# Reading a minibinder interface on a PP4R3 EVH1-like domain

The target is a PP4R3 EVH1-like domain-containing protein from Pooideae: MPGVKKKNGQTAPAVPLQPVPMPMPHVKVFRLNDEHRWDDCGEGHVMIDYLEGSKGEVVLAVLDAEDDETMLLHVITRDDIYRKQEETFISWCDPDAGMQLSLSFQDTAACSQVWDMVCKVQRKQRLGPCDSGNDAPPS

The starting design is a 68-residue minibinder: NSSFKAYIQYLLSEELQVFQLHLALTKNPEDKEELEELIEELEQADPEDVEDIIAKIKDFIEEIKKRQ

In silico complex, binder last:
């Protein structure tokens, strides 16, 4: 049965599978404050990538448009509830931070690209442990 | 009936969040003030008026988008 010939020293991959190539769409980041108003947290470029040093965790990150520093880092989990609103917003509640966040996209195509990736990531996470907790976002 | 009232409360919670996002995105001070007034009208509306006011706010947001 020697069909597998990958006997090398690669025992623990530090870097997971490469992400799907995509543009880094420009977004505005908003955080819902205690007065139920959205605070403008700035602008940046959103990306979805594997988190370095993790066991295959995937993050949604926003890099500041002016200095490329990370202004948002959110680990995508199967329990997160994401909403795509009016074809240009993606919103969710971050349970670790206890706050609601929203990304505002410049166009529907960019929003749909990121949305499809988030859904793909969650679907992959749910299928791995065969969990039936798959919830579709409400319209 | 109670199904209608539950739907209206759900709709209010969802649409107000989105309208507040548009308020935050709106830079023109005249548009921002009018949008804020419409949102206040929605917050004070009777349940039977809610969907009409939501439509009015959505129409105004589309007008803002066309000017940008």
């Amino acid at each position: 049965m020697p069909g597998v010939k990958k006997k090398n020293g690669q025992t623990a991959p530090a870097v997971p599978l490469q992400p799907v190539p995509m543009p880094m769409p420009h977004v505005k980041v908003f955080r819902l404050n205690d007065e139920h108003r959205w605070d403008d947290c700035g602008e940046g470029h959103v990306m979805i990538d594997y988190l370095e040093g993790s066991k295959g965790e995937v993050v949604l990150a926003v890099l500041d448009a002016e200095d490329d520093e990370t202004m948002l880092l959110h680990v995508i989990t199967r329990d997160d509830i994401y909403r795509k609103q009016e074809e240009t917003f993606i919103s969710w509640c971050d349970p670790d931070a206890g706050m609601q966040l929203s990304l505002s996209f410049q166009d529907t195509a960019a929003c749909s690209q990121v949305w499809d990736m988030v859904c793909k990531v969650q679907r992959k996470q749910r299928l791995g442990p065969c969990d039936s907790g798959n919830d579709a976002p409400p319209s | 009936n109670s199904s209608f009232k539950a739907y209206i409360q759900y709709l209010l919670s969802e649409e107000l969040q989105v309208f507040q996002l548009h308020l935050a995105l709106t830079k023109n001070p005249e548009d921002k003030e009018e949008l804020e007034e419409l949102i206040e009208e929605l917050e004070q509306a009777d349940p039977e008026d809610v969907e009409d006011i939501i439509a009015k706010i959505k129409d105004f947001i589309e007008e803002i988008k066309k000017r940008q």

The site lies mainly on the target's strands, where aromatic F30, W38 and F89 sit among polar and charged neighbors. The binder meets it with helix 1. Binder L21 rests against all three rings and target S102, with binder V18, A24 and L25 packing nearby. Binder E14 forms a salt bridge with target R83, Q17 makes a backbone hydrogen bond to target W38, and H22 hydrogen-bonds to target E86.

Every structure and outcome here is computed, not measured. Mutations are always in the binder, and each design is built on and compared with the running best, initially the starting design.

## Helix 1 and the target's strands

What is your best estimate: do Q to N at position 17, F to V at 19, L to I at 25 and E to K at 36 strengthen, weaken or preserve binding?

Prediction: They weaken it, by this estimate, and are dropped.

N17 keeps the backbone bond to target W38, but I25 loses target S104, and the unchanged H22 loses its hydrogen bond to target E86. Neither V19 nor K36, on helix 2, steadily touches the target. The lost contacts may explain the decline, though no mutation is isolated.

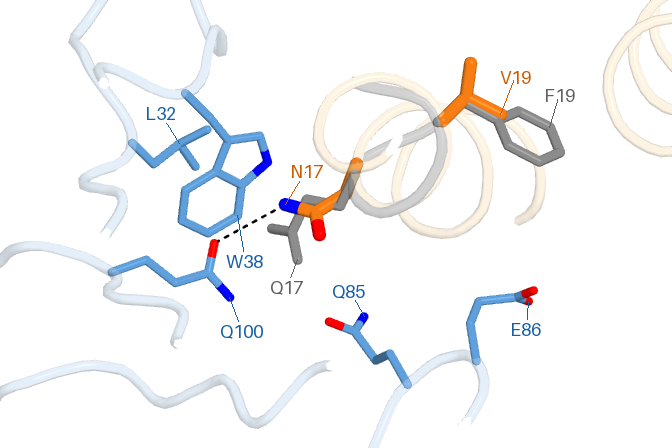
Q to N at position 17 and F to V at 19, with old side chains gray, new ones orange and target residues, including W38, Q85 and E86, blue. Here and below, any dashes link polar atoms that lie close in one sampled model; the description keeps to bonds found in a majority of the models.

Does combining E to Q at position 14, H to L at 22, A to G at 24 and K to V at 65 improve binding, or is it a liability?

Prediction: It's a severe liability.

The binder cannot be placed reliably. Losing the charge that pairs with target R83 and the hydrogen bond to target E86 could both matter, as could glycine's tendency to loosen helices.

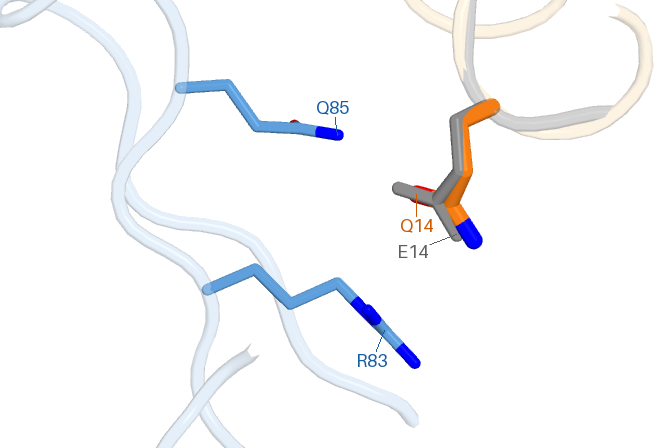
E to Q at position 14, overlaid on the earlier pose beside target R83 and Q85.

With Q to N at position 17 and H to Y at 22, would you expect tighter or looser binding than the running best?

Prediction: Tighter, and both mutations carry forward.

The shorter N17 keeps its backbone bond to target W38 and trades packing on that residue for hydrogen bonds to target Q85 and Q100. Y22, like histidine, hydrogen-bonds to target E86 and lies against target E86 and F89. The added bonds plausibly help, but N17 lacks them in the earlier four-mutation design, so context seems to matter.

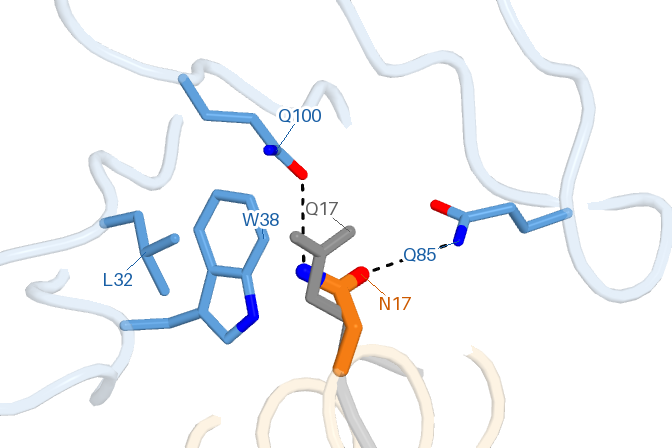
Q to N at position 17 among target L32, W38, Q85 and Q100.

Would you estimate that E to M at position 14 with Y to F at 22 strengthens, weakens or preserves binding?

Prediction: It weakens binding.

M14 only grazes target R83, with no salt bridge. F22 keeps the packing but lacks the hydroxyl that bonds to target E86, and binder E15 now sits near that like charge. Hydrophobic contact alone appears to be a poor substitute for these polar interactions.

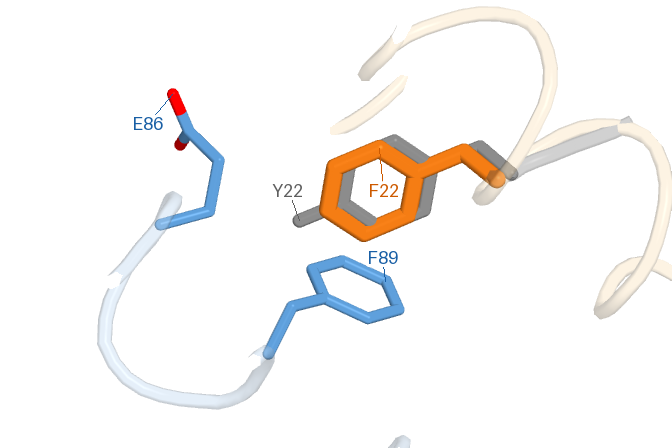
Y to F at position 22 beside target E86 and F89.

Are N to H at position 17, Q to I at 20, L to M at 21 and Y to G at 22 an improvement or a liability?

Prediction: A major liability.

No dependable pose emerges, so we can reason only from the old contacts. The amide that bonds to target Q85 and Q100, the central leucine and the ring against target F89 all disappear together.

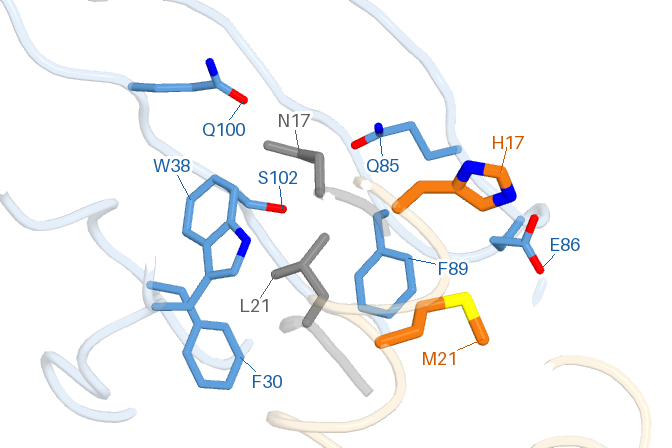
N to H at position 17 and L to M at 21, overlaid on the earlier pose near target F30, W38, F89 and Q100.

Does a design with N to H at position 17 and K to F at 27 bind more tightly or more loosely?

Prediction: Far more loosely.

Replacing the loop residue K27 removes a positive charge near target K28, yet the binder's placement becomes uncertain. Histidine may fit poorly where asparagine bonds, although the new phenylalanine could also be responsible.

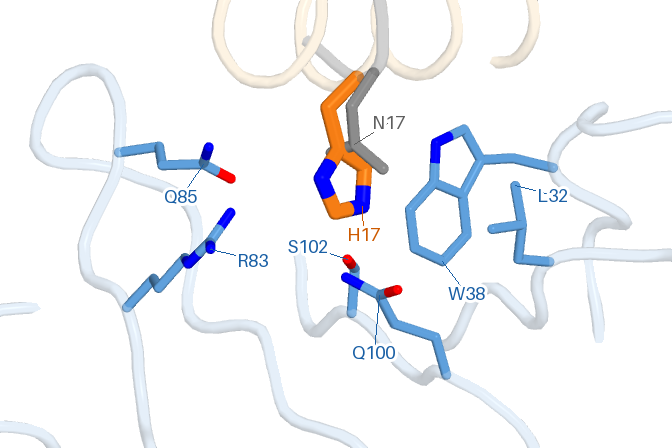
N to H at position 17 with target W38, Q85 and Q100.

What do you expect from N to L at position 17 and Y to I at 22: stronger, weaker or unchanged binding?

Prediction: Weaker, by this estimate.

L17 retains the backbone bond to target W38 and touches target L32, while I22 preserves the tyrosine's packing partners. Neither side chain can hydrogen-bond, so the bonds to target Q85, Q100 and E86 go. Binder L25 gains contact with target S104, and K65 on helix 3 pairs with target E86, apparently without making up the loss.

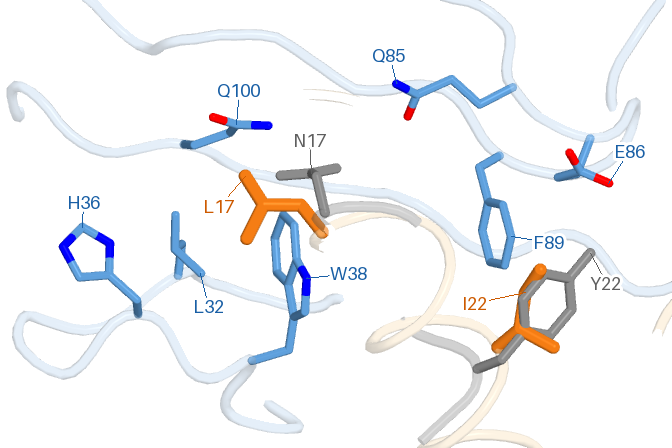
N to L at position 17 and Y to I at 22 near target L32, W38, E86 and F89.

## Around the aromatic patch

Does E to A at position 14 with L to T at 21 help binding, or hurt it?

Prediction: It hurts greatly.

The bound arrangement is unresolved. Alanine cannot pair with target R83, and threonine, smaller and more polar than leucine, probably covers the target's rings poorly.

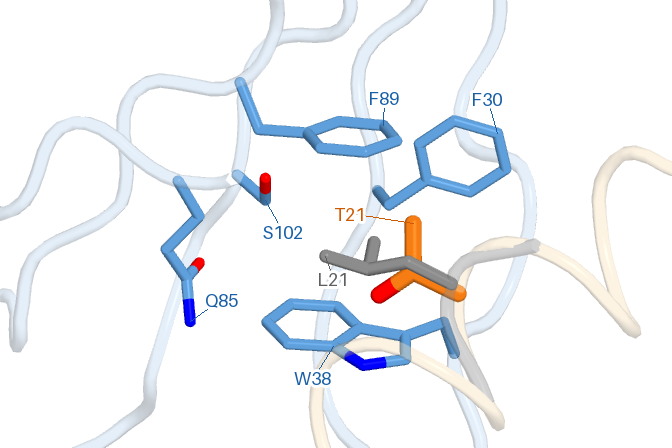
L to T at position 21, overlaid on the earlier pose among target F30, W38 and F89.

Would you say E to Y at position 14, N to Y at 17, Q to D at 20 and Y to M at 22 make binding tighter or looser?

Prediction: Much looser.

There is no trustworthy pose to inspect. The side chains that bond to target R83, Q85, Q100 and E86 are all replaced, and tyrosine may be too bulky for position 17.

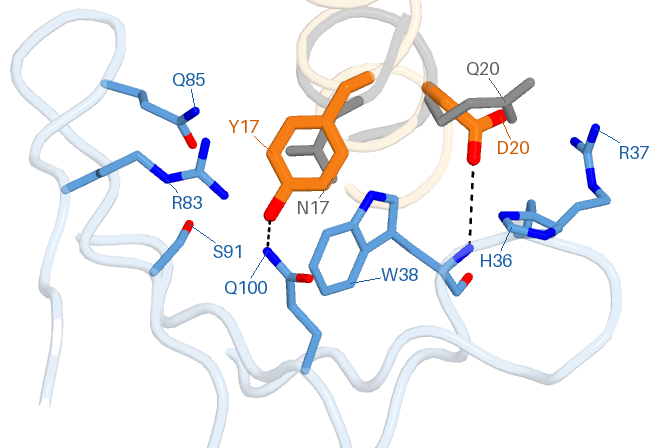
N to Y at position 17 and Q to D at 20 with target R37, W38, Q85 and Q100.

By your estimate, do N to D at position 17 and L to Y at 21 strengthen, weaken or preserve binding?

Prediction: They weaken it sharply.

The new contacts cannot be read with confidence. Aspartate matches asparagine's size but adds a charge and lacks its hydrogen-bond donor, while tyrosine may crowd the target rings around position 21.

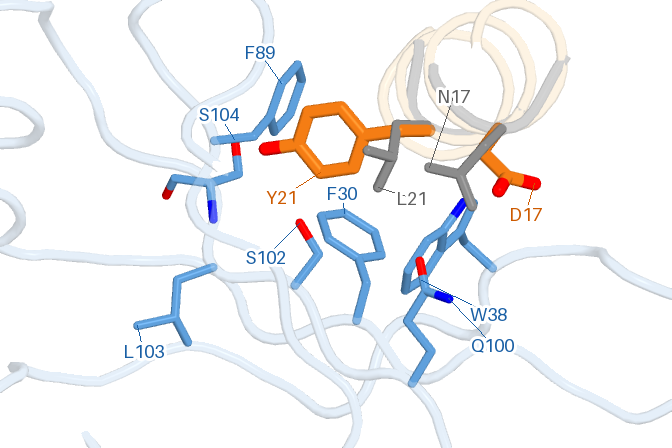
L to Y at position 21 and N to D at 17, overlaid on the earlier pose near target F30, W38, F89 and Q100.

Take V to Q at position 18, L to T at 21, Y to N at 22 and A to L at 24: improvement or liability?

Prediction: A large liability.

The binder finds no convincing seat. Three packing residues become polar, nonaromatic ones, and the small alanine against target F30 and W38 grows. Together these probably spoil the helix's fit.

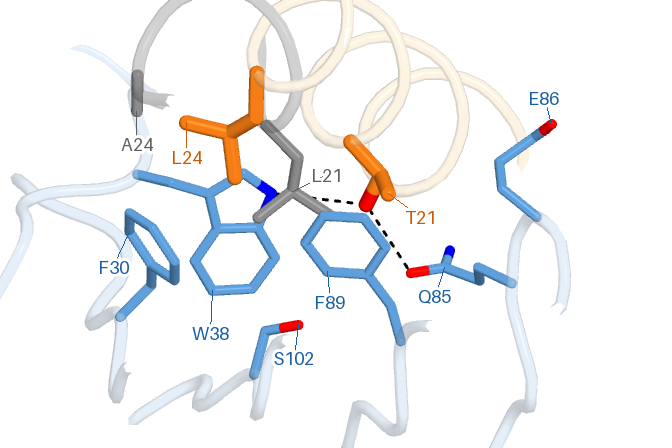
L to T at position 21 and A to L at 24 beside target F30, W38 and F89.

Is binding tighter or looser than the running best with L to F at position 21 and K to D at 27?

Prediction: Far looser.

F21 still meets target W38, F89 and S102 but loses target F30. D27 removes the like-charge pairing with target K28 without forming a salt bridge. A flat ring may fit the patch less well than branched leucine, though the two mutations are not separated.

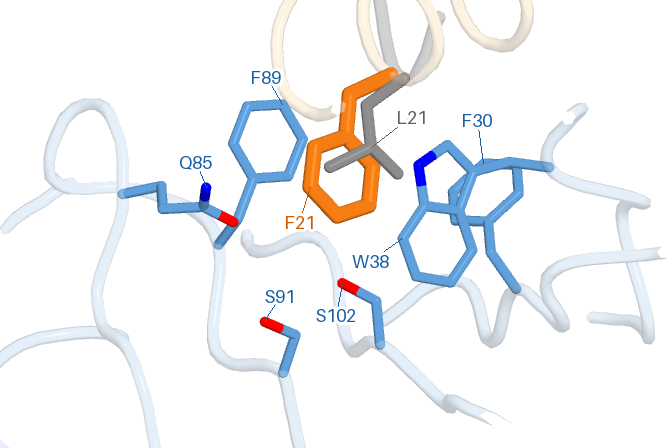
L to F at position 21 among target F30, W38, F89 and S102.

Can you estimate whether E to R at position 14 and L to I at 25 strengthen, weaken or preserve binding?

Prediction: They weaken it.

I25 touches target F30 and F89, just as leucine does. The charge reversal at 14 removes the salt bridge to target R83, making it the likelier cause, although isoleucine's different shape may contribute.

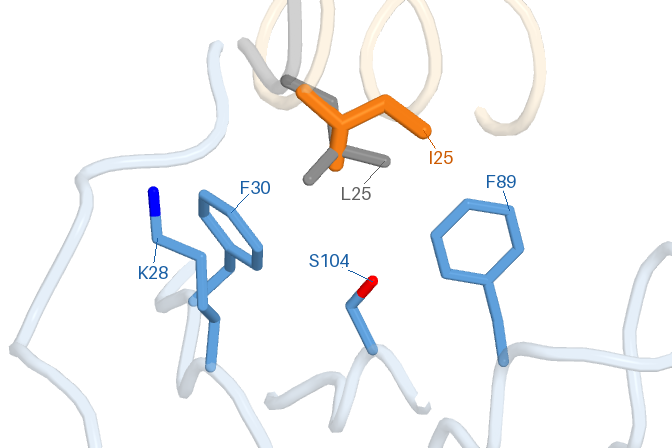
L to I at position 25 with target K28, F30, F89 and S104.

## Helices 1 and 2 around target R37 and W38

Do Q to T at position 20 and D to P at 46 improve binding, or are they a liability?

Prediction: They improve it, and both join N17 and Y22 in the running best.

Where Q20 only brushes the target, T20 lies against target R37 and hydrogen-bonds to target W38. E43 on binder helix 2 also gains a salt bridge to target R37. Threonine's compact pairing of methyl and hydroxyl seems to suit this spot. P46 makes no lasting target contact but might help by stiffening its loop.

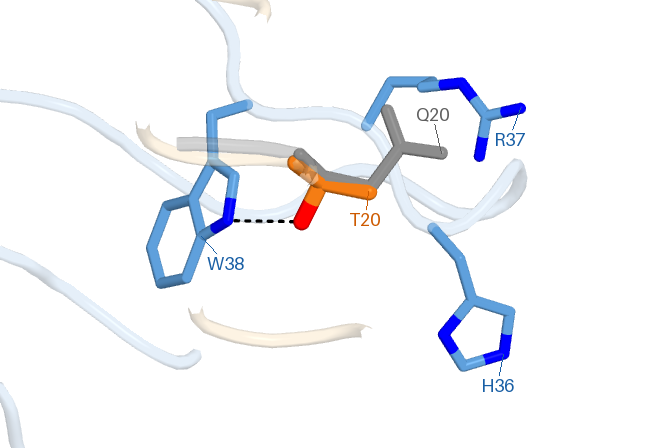
Q to T at position 20 beside target H36, R37 and W38.

Would you expect tighter or looser binding from E to Q at position 14, N to L at 17, L to Y at 21 and Y to V at 22?

Prediction: Much looser.

No reliable complex results. An earlier design with L17 and a nonpolar residue at 22 keeps its pose, so suspicion falls partly on the bulky Y21 and the lost charge opposite target R83.

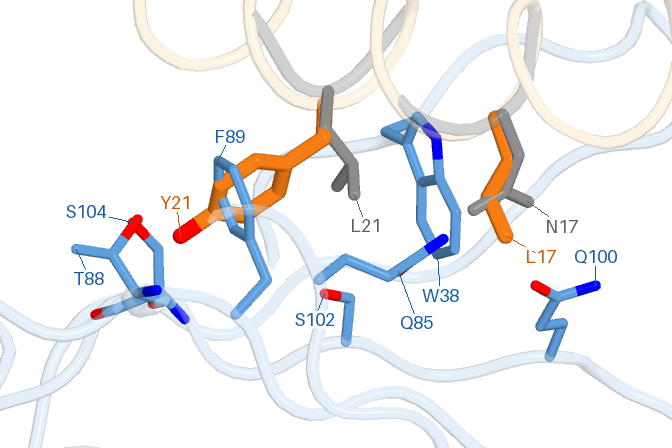
N to L at position 17 and L to Y at 21, overlaid on the earlier pose near target W38, F89 and Q100.

What is your estimate for E to R at position 14 with A to G at 24: is binding strengthened, weakened or preserved?

Prediction: Greatly weakened.

R14 loses the bridge to target R83, and G24 scarcely reaches target F30. Binder N17 also loses its bond to target Q100, and L21 its contact with target S102. The earlier design with R14 suffers less, suggesting that alanine's methyl and helix preference help seat the whole face, though the backgrounds differ.

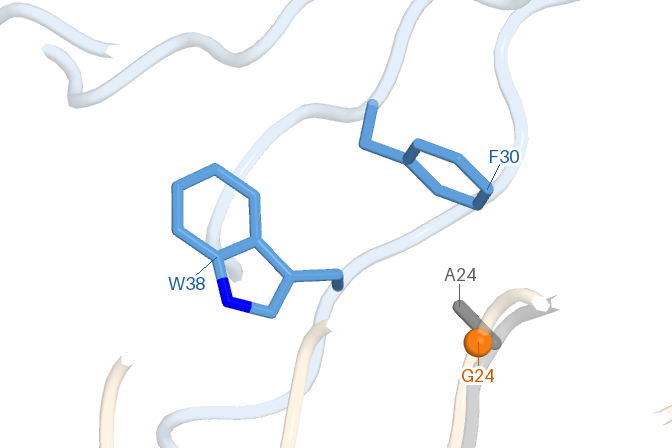
A to G at position 24 beside target F30 and W38.

Are Y to A at position 10, S to A at 13, E to R at 37 and E to R at 40 a benefit or a liability?

Prediction: A benefit, and all four are kept.

The contacts at these positions do not explain it. Binder positions 10, 13 and 37 have no stable target contact before or after, and binder R40 brings a like charge near target R37. The alanines might stabilize helix 1, but that is conjecture.

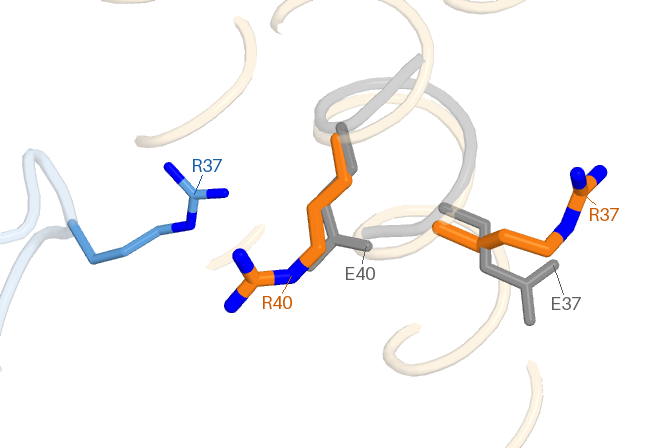
E to R at binder positions 37 and 40, shown with the target's R37.

## The whole interface

This last design is the overall best, predicted to bind far better than the start: NSSFKAYIQALLAEELNVFTLYLALTKNPEDKEELERLIRELEQAPPEDVEDIIAKIKDFIEEIKKRQ

It carries A10, A13, N17, T20, Y22, R37, R40 and P46 as its mutations.

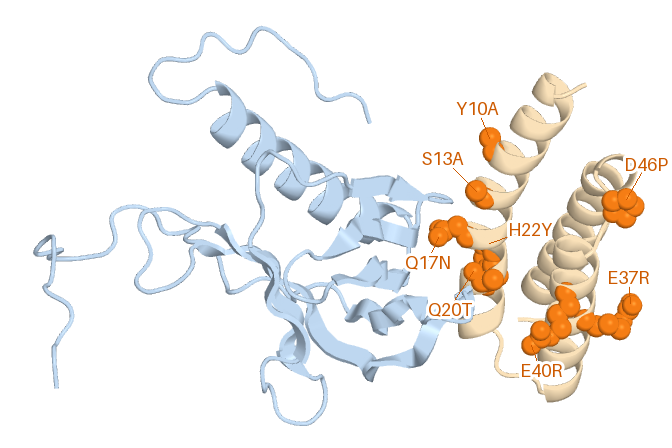
The final complex, with the target pale blue, the binder pale orange and side chains that differ from the start as orange spheres.

So what does this target want? The predictions favor a helix with leucine at 21 against target F30, W38 and F89, flanked by valine at 18, a small alanine at 24 and leucine at 25. Around that center they favor hydrogen-bonding side chains: asparagine at 17 for target Q85 and Q100, threonine at 20 for target W38, and tyrosine at 22 for target E86.

Acidic residues complete the modelled interface, with binder E36 and E43 both pairing with target R37. Glutamate at 14 also looks worth keeping, since every design replacing it fares worse, although its bridge to target R83 is absent from the final contacts.

The predictions disfavor designs that replace L21, put a ring at 17, place glycine on the binding face or remove the hydrogen bond at 22. Because these mutations always arrive with others, each preference remains an inference from combinations.